# Variants of a nanobody against a bacterial DUF3168 domain-containing protein

Target, a bacterial DUF3168 domain-containing protein: MIDVTLNIANQLAEIVPDAIIYREQQEQSFEEPSFYIYEIQSNSKDELMDYQMRSHLYCVVWFPDSSLDDPGVKEQCENMRQKLLDEFSFIDGLQVKVLNKEAKINENTLNLTFKIRYRVTKPQENNQLKELQTNGGLKNG

Starting nanobody, numbered sequentially rather than by an antibody scheme: QLQLVESGGGLVQAGGSMRLSCAASRNIDNYLMGWHRQAPGKQRELVAKILKGLIFYADSVKGRFTISRDNTKNTVYLQMNSLKVEDTAVYYCAASSPFEDTDYWGQGTQVTVSS

The two are predicted to dock like this:
Amino acid sequence: MIDVTLNIANQLAEIVPDAIIYREQQEQSFEEPSFYIYEIQSNSKDELMDYQMRSHLYCVVWFPDSSLDDPGVKEQCENMRQKLLDEFSFIDGLQVKVLNKEAKINENTLNLTFKIRYRVTKPQENNQLKELQTNGGLKNG
Amino acid sequence: QLQLVESGGGLVQAGGSMRLSCAASRNIDNYLMGWHRQAPGKQRELVAKILKGLIFYADSVKGRFTISRDNTKNTVYLQMNSLKVEDTAVYYCAASSPFEDTDYWGQGTQVTVSS
Repeated sequence: MIDVTLNIANQLAEIVPDAIIYREQQEQSFEEPSFYIYEIQSNSKDELMDYQMRSHLYCVVWFPDSSLDDPGVKEQCENMRQKLLDEFSFIDGLQVKVLNKEAKINENTLNLTFKIRYRVTKPQENNQLKELQTNGGLKNG
Repeated sequence: QLQLVESGGGLVQAGGSMRLSCAASRNIDNYLMGWHRQAPGKQRELVAKILKGLIFYADSVKGRFTISRDNTKNTVYLQMNSLKVEDTAVYYCAASSPFEDTDYWGQGTQVTVSS
């Protein structure tokens, strides 16, 4: 099973060392500054040769440190926006590009939406034909 | 457009409790929802905010106020306990989406805490 959210978190931690990162879970308080990662939607599309395309639309929220005045929360969000647009482009653990990045700052909070896509191969059952894999795709696990 | 309507405000004695509601005109599951307040002569300030399971409270209300949401009713609540005179303000519901440039605000509801 592929943990997409964990791979996103690991990539963010490469870009922002020592980041506090939350993911979807039960009600909790949180610290600032921090990231929060959640999935908006996912889908799968069957392809030829028993491949399946999976797509994920994600949101990464960054909460600035509201206790600081220098830089203030607005400047903090602008700096993080530029950093993520420049550096959050590839997810090493999935070997996929970060697609369709859009960054918006509302309520002194940065929201980054993006898509990732990858292929998986389905295992063959009771079948003499060999499965085929595309170059650069995920191996059947 | 998202519409937000606050209700539940009024007059309450210090030490009392009150619950505010914010009804949204559509699904708010992916919205950062918040309560803000503005006392006479003061700047609007954040009281509490909620995004899915993450909750934040201003220091002045921690332990006394509780924010919650009911996505089946598209409603956000603010339970206010142990109210103080300094909690007197107009309370506003706010919503932000990762897909839209505009924040949404309700019309506000007056909360008056008498000593």

All structures and binding changes described here were predicted by computation, not measured.

## Trial 1: L32N

L32, in the nanobody's CDR1, rested against T109 on a target strand. With asparagine there, the variant was predicted to bind more weakly than the start and could not be placed confidently on the target. Asparagine is close to leucine in size but polar, so the site may need a nonpolar surface.

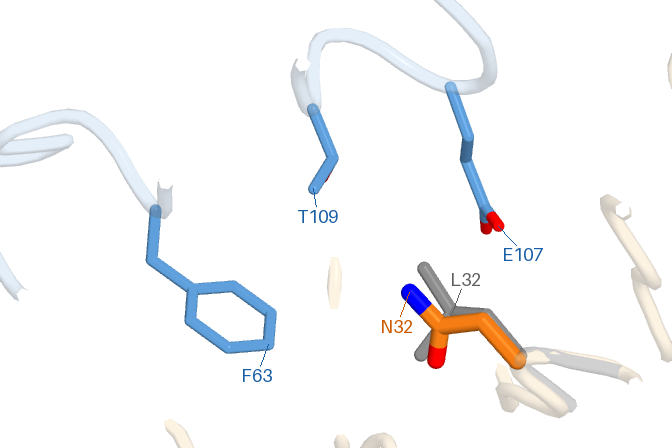
L32N near target F63, E107 and T109, with the old side chain gray, the new one orange and target residues blue. Only one of the repeated predictions is pictured each time, with dashes for its possible hydrogen bonds; the discussion ignores those that don't recur across predictions.

## Trial 2: L51I/L54D/D103E

In CDR2, L51 touched target Y36, Y38 and V61, while L54 lay among target Y22, Q28, F30 and Y36. D103 in CDR3 sat close to target E107. Predicted affinity fell, and no reliable binding mode emerged. Placing aspartate among aromatic rings was a plausible cost, although the effects of the three mutations could not be separated.

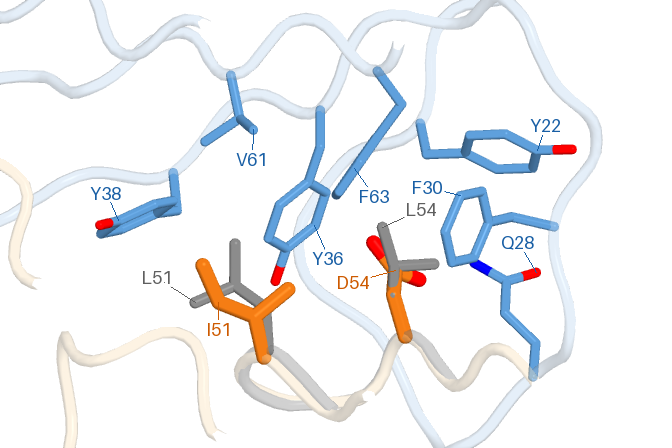
L54D and L51I overlaid on the starting pose, with target Y22, F30, Y36, Y38 and V61.

## Trial 3: L32Y

Tyrosine replaced the CDR1 leucine that contacted target T109. The calculation disfavored this mutation and left the complex uncertain. Since asparagine had also lost ground, the position may suit a moderately sized aliphatic side chain better than an amide or a bulky ring.

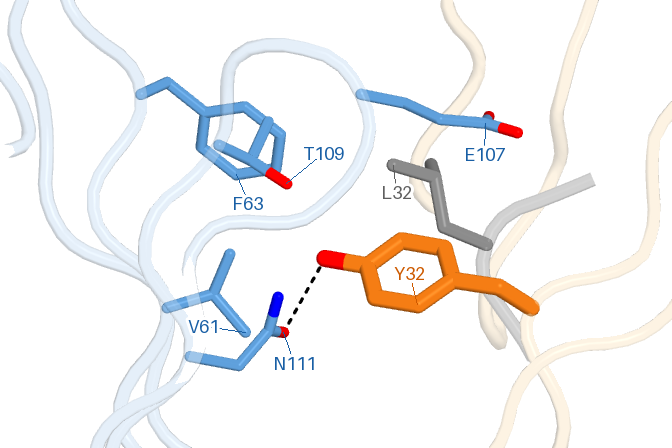
L32Y with target V61, F63, E107, T109 and N111.

## Trial 4: L51Q/G53Q/P98A

This trial changed L51, which lay against target Y36, Y38 and V61, and G53, whose backbone hydrogen-bonded to that of target Q28. It also replaced P98, a CDR3 contact for target C59 and N111. The variant was a far poorer predicted binder, with no dependable pose. Lost hydrophobic packing could have contributed, as could altered loop shapes, since glycine and proline both have unusual backbone preferences.

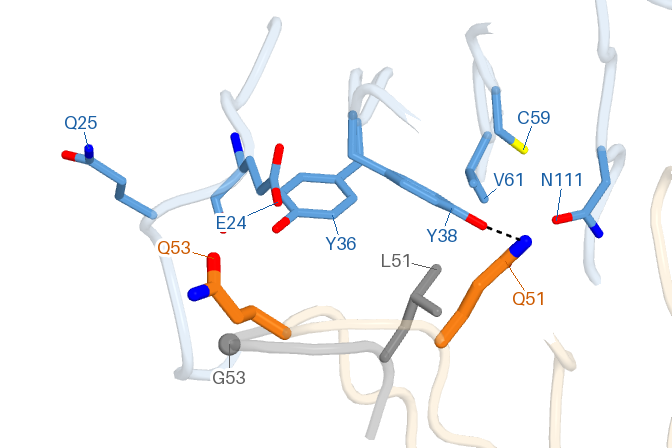
L51Q and G53Q with target residues including E24, Y36, Y38 and V61.

## Trial 5: L51D

Here L51 alone was changed, putting aspartate opposite the target strand residues Y36, Y38 and V61. Predicted affinity fell sharply, and the nanobody's placement was uncertain. Burying a carboxylate against this largely nonpolar patch would probably strip away its water without supplying a compensating charge.

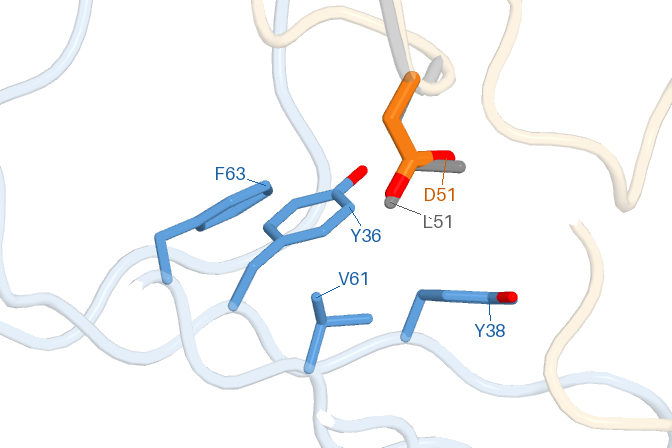
L51D superimposed on the starting pose, beside target Y36, Y38, V61 and F63.

## Trial 6: N30D/L54F/F99H

Each CDR received a mutation. N30 had touched target Y38, L54 had met target Y22, Q28, F30 and Y36, and F99 had covered target I40 and T113. The combination was predicted to be deleterious and gave no trustworthy contacts. Added charge at position 30, bulk at 54 or polarity at 99 could each have been responsible.

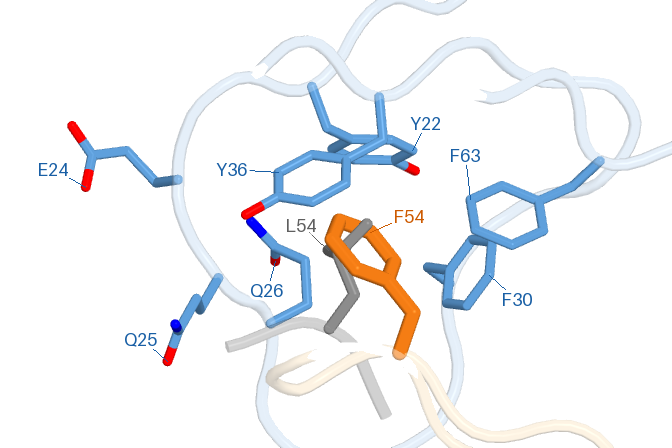
L54F among target residues including Y22, F30, Y36 and F63.

## Trial 7: K52Y

K52 in CDR2 lay along target Y36 and Y38 and formed a salt bridge with target E24. The tyrosine variant was predicted to bind more weakly, and its orientation remained unresolved. Lysine offers a hydrocarbon stem for packing and a positive tip for pairing, and tyrosine presumably could not fill both roles.

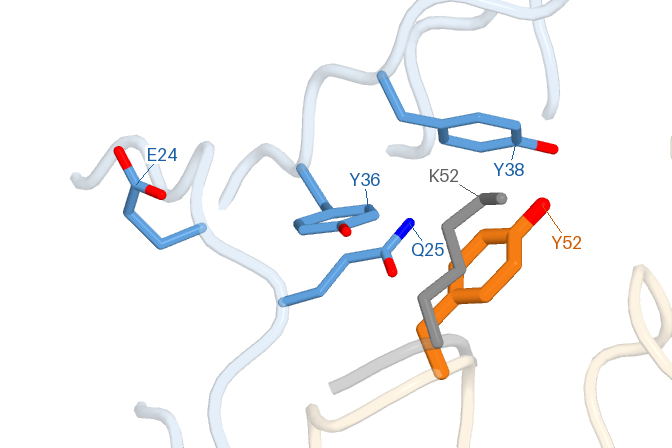
K52Y with target E24, Q25, Y36 and Y38.

## Trial 8: F99P

Proline replaced the CDR3 phenylalanine that rested on target I40 and T113. The result was a poorer predicted binder without a convincing pose, so the starting design remained the current lead. Proline probably offered too little surface to replace the aromatic ring, and it may also have distorted the loop.

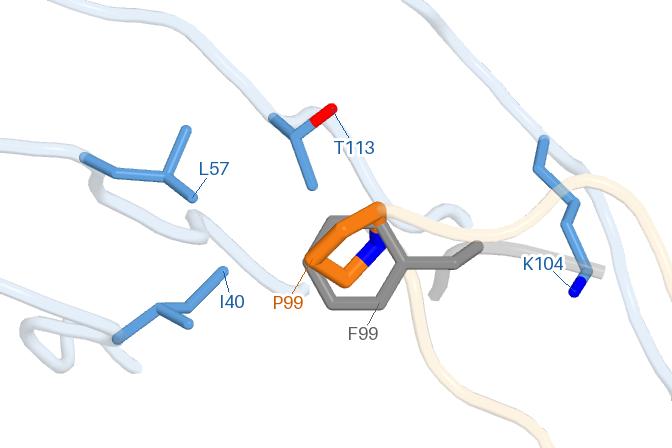
F99P with target I40, L57, K104 and T113.

## Trial 9: D103Q

D103 in CDR3 pressed against E107 on a target loop, bringing two negative charges together. With glutamine in its place, predicted affinity rose greatly, and the variant became the current lead.

Q103 only grazed E107. Elsewhere, nanobody S96 gained contact with target N106, while S97 lost its backbone hydrogen bond to that residue and P98 lost contact with target C59. Relief of charge repulsion was the likeliest explanation, because glutamine stays polar while carrying no charge.

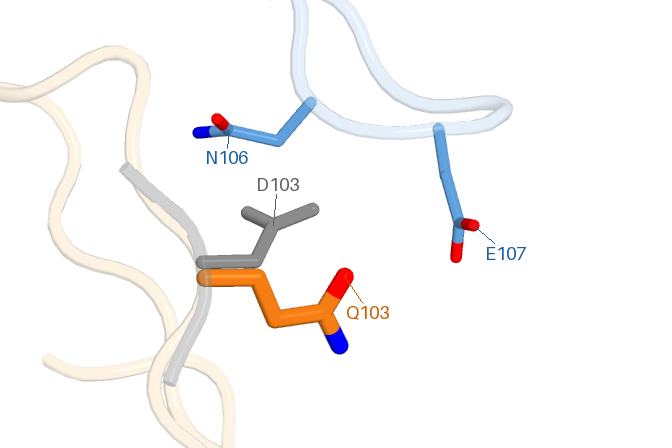
D103Q beside target N106 and E107.

## Trial 10: I55T/F56L/D101E

In the D103Q design, CDR2 residue I55 only brushed target Q28 and F30, and its neighbor F56 leaned on F30. D101 in CDR3 made marginal contact with target K104, I105 and N106. The triple mutant was predicted to bind more tightly, and all three mutations were carried forward.

T55 formed backbone-to-backbone hydrogen bonds with target Q28 and F30, and L56 touched target F30 and E32, although L54 lost a contact with target F63. E101 made a salt bridge to R81 on a target helix, lay against target K104 and hydrogen-bonded to the backbone of target I105. Better backbone pairing and glutamate's longer reach may both have helped, but neither was tested alone.

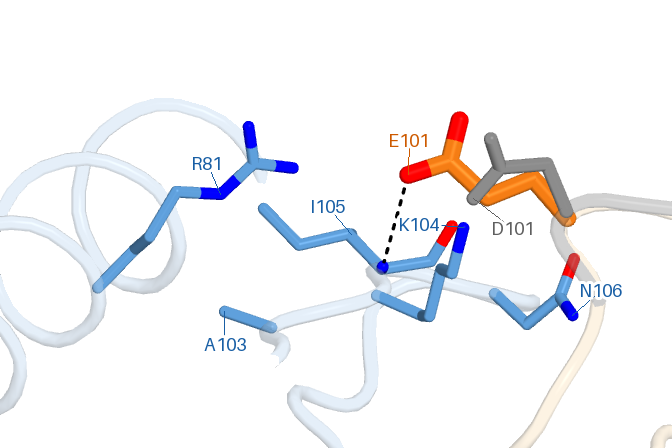
D101E with target R81, A103, K104, I105 and N106.

## Trial 11: K52L/L56K/E101D

In the current lead, K52 contacted target Y36 and Y38, L56 met target F30 and E32, and E101 engaged target R81, K104 and I105. Changing all three was strongly disfavored by the calculation, which produced no reliable complex. Shortening residue 101 may have put its partners out of reach, and either CDR2 mutation could have disturbed packing.

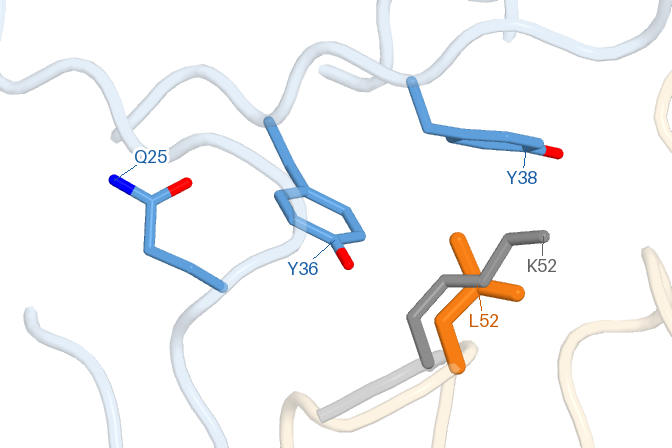
K52L near target Q25, Y36 and Y38.

## Trial 12: N30L

N30 in CDR1 touched target Y38 and hydrogen-bonded to it through the nanobody backbone. Leucine was predicted to be beneficial and joined the current lead.

L30 still lay against Y38, but without the hydrogen bond. Nanobody L51 also lost contact with Y38, as did F99 with target L57. These losses do not explain the gain, though a nonpolar side chain may simply suit the tyrosine ring better than an amide does.

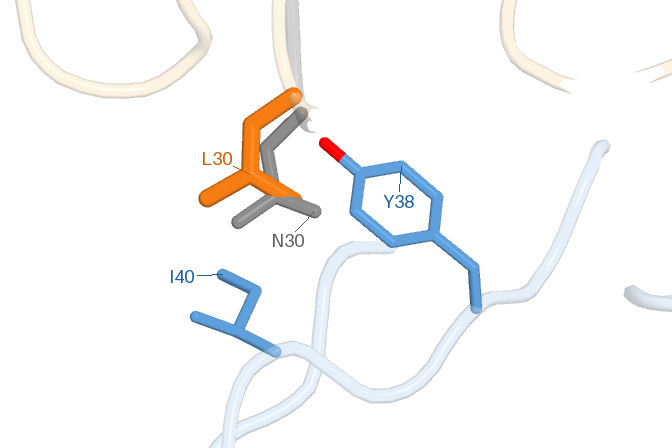
N30L beside target Y38 and I40.

## Trial 13: F99Y

This mutation added a hydroxyl to the CDR3 ring that contacted target I40 and T113. It was predicted to be roughly neutral and was not kept. Y99 retained the T113 contact but not the one with I40. Set beside the proline result, this suggested that a large ring mattered more than its exact contacts.

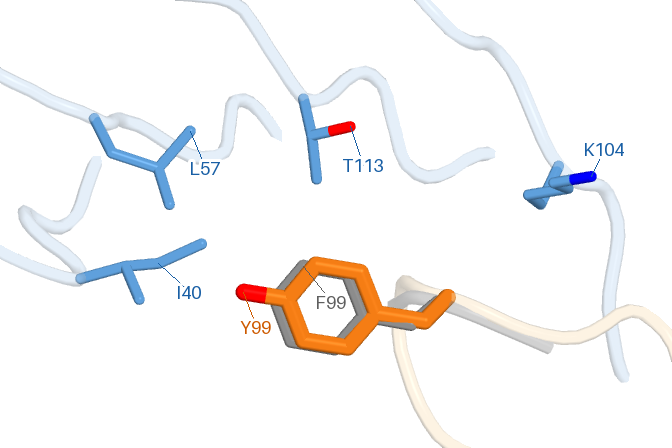
F99Y with target I40, L57, K104 and T113.

## Trial 14: G53L

G53 in CDR2 paired with target Q28 through their backbones. Leucine left predicted affinity about the same, so the current lead kept glycine. L53 preserved the hydrogen bond and added contacts with target E24, Q25, Q26 and E27. Hydrophobic bulk probably gained little against such a polar stretch.

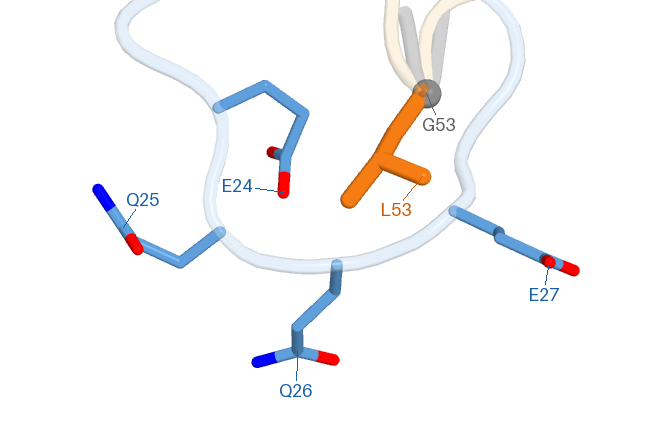
G53L alongside target E24, Q25, Q26 and E27.

## Trial 15: E101W

In the model of the current lead, E101 lay against target K104 and hydrogen-bonded to the backbone of target I105, though the earlier salt bridge to R81 was absent. The tryptophan variant was predicted to bind far more weakly. W101 touched K104 and I105, and nanobody P98 regained contact with target C59, but the hydrogen bond was gone. Extra packing apparently could not replace glutamate's polar interactions.

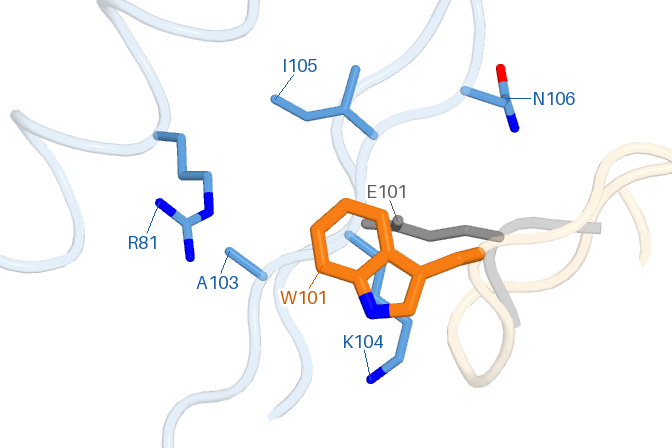
E101W with target R81, A103, K104, I105 and N106.

## Trial 16: E101Q

The same CDR3 glutamate, in contact with target K104 and the I105 backbone, was changed to its uncharged counterpart. Predicted affinity fell, and glutamate stayed. Q101 kept both the packing and the hydrogen bond, so the likely loss was electrostatic attraction to the nearby target residues K104 and R81.

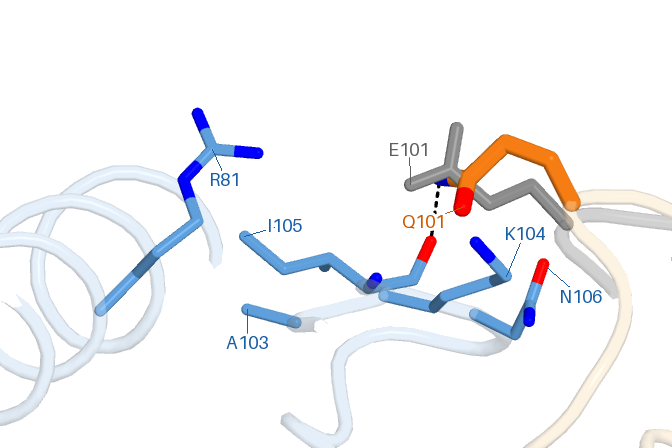
E101Q with target R81, A103, K104, I105 and N106.

## Trial 17: L32I/K52S/F99R

Before this trial, L32 touched target T109, K52 paired with target E24 while lying along Y36 and Y38, and F99 rested on target I40 and T113. The variant was a much poorer predicted binder and could not be positioned with confidence. Losing the salt bridge and placing a charge by I40 were both plausible causes, but no mutation could be singled out.

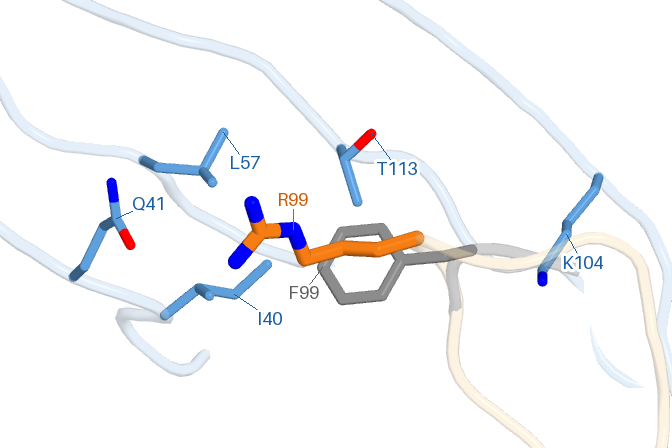
F99R with target I40, Q41, L57, K104 and T113.

## The resulting design: N30L/I55T/F56L/D101E/D103Q

The variant from trial 12 ranked best overall. It was predicted to bind far more tightly than the start, and its interface was modelled with confidence.

Its sequence: QLQLVESGGGLVQAGGSMRLSCAASRNIDLYLMGWHRQAPGKQRELVAKILKGLTLYADSVKGRFTISRDNTKNTVYLQMNSLKVEDTAVYYCAASSPFEETQYWGQGTQVTVSS

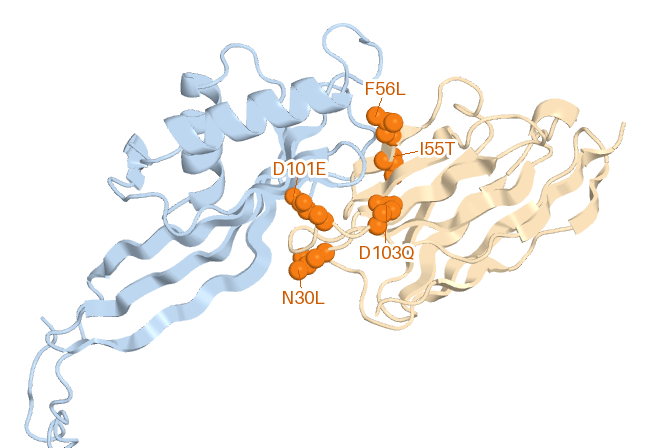
The whole final complex, with the target pale blue, the nanobody pale orange and the side chains that differ from the start as orange spheres.

## What the predictions favor against this target

The predictions favored nonpolar side chains against the target's strands and aromatic residues. Nanobody L30 met target Y38, L32 met T109, L51 met Y36 and V61, and L54 met Y22, F30 and Y36. Position 99, near target I40 and T113, accepted either phenylalanine or tyrosine. Nanobody residues 53 and 55 paired with the target loop backbone at Q28 and F30, with L56 alongside, although T55 and L56 were favored only as part of a combination.

The preferred charges followed the local surface. Nanobody K49 and K52 paired with target E32 and E24, respectively. Position 101, beside target K104, did best with glutamate, whereas position 103, beside target E107, did best with neutral glutamine.

The calculations argued against an acid at nanobody position 51 or 103, asparagine or tyrosine at 32, tyrosine at 52, proline at 99 and loss of the negative charge at 101. Added bulk at 53 was tolerated but brought no predicted benefit.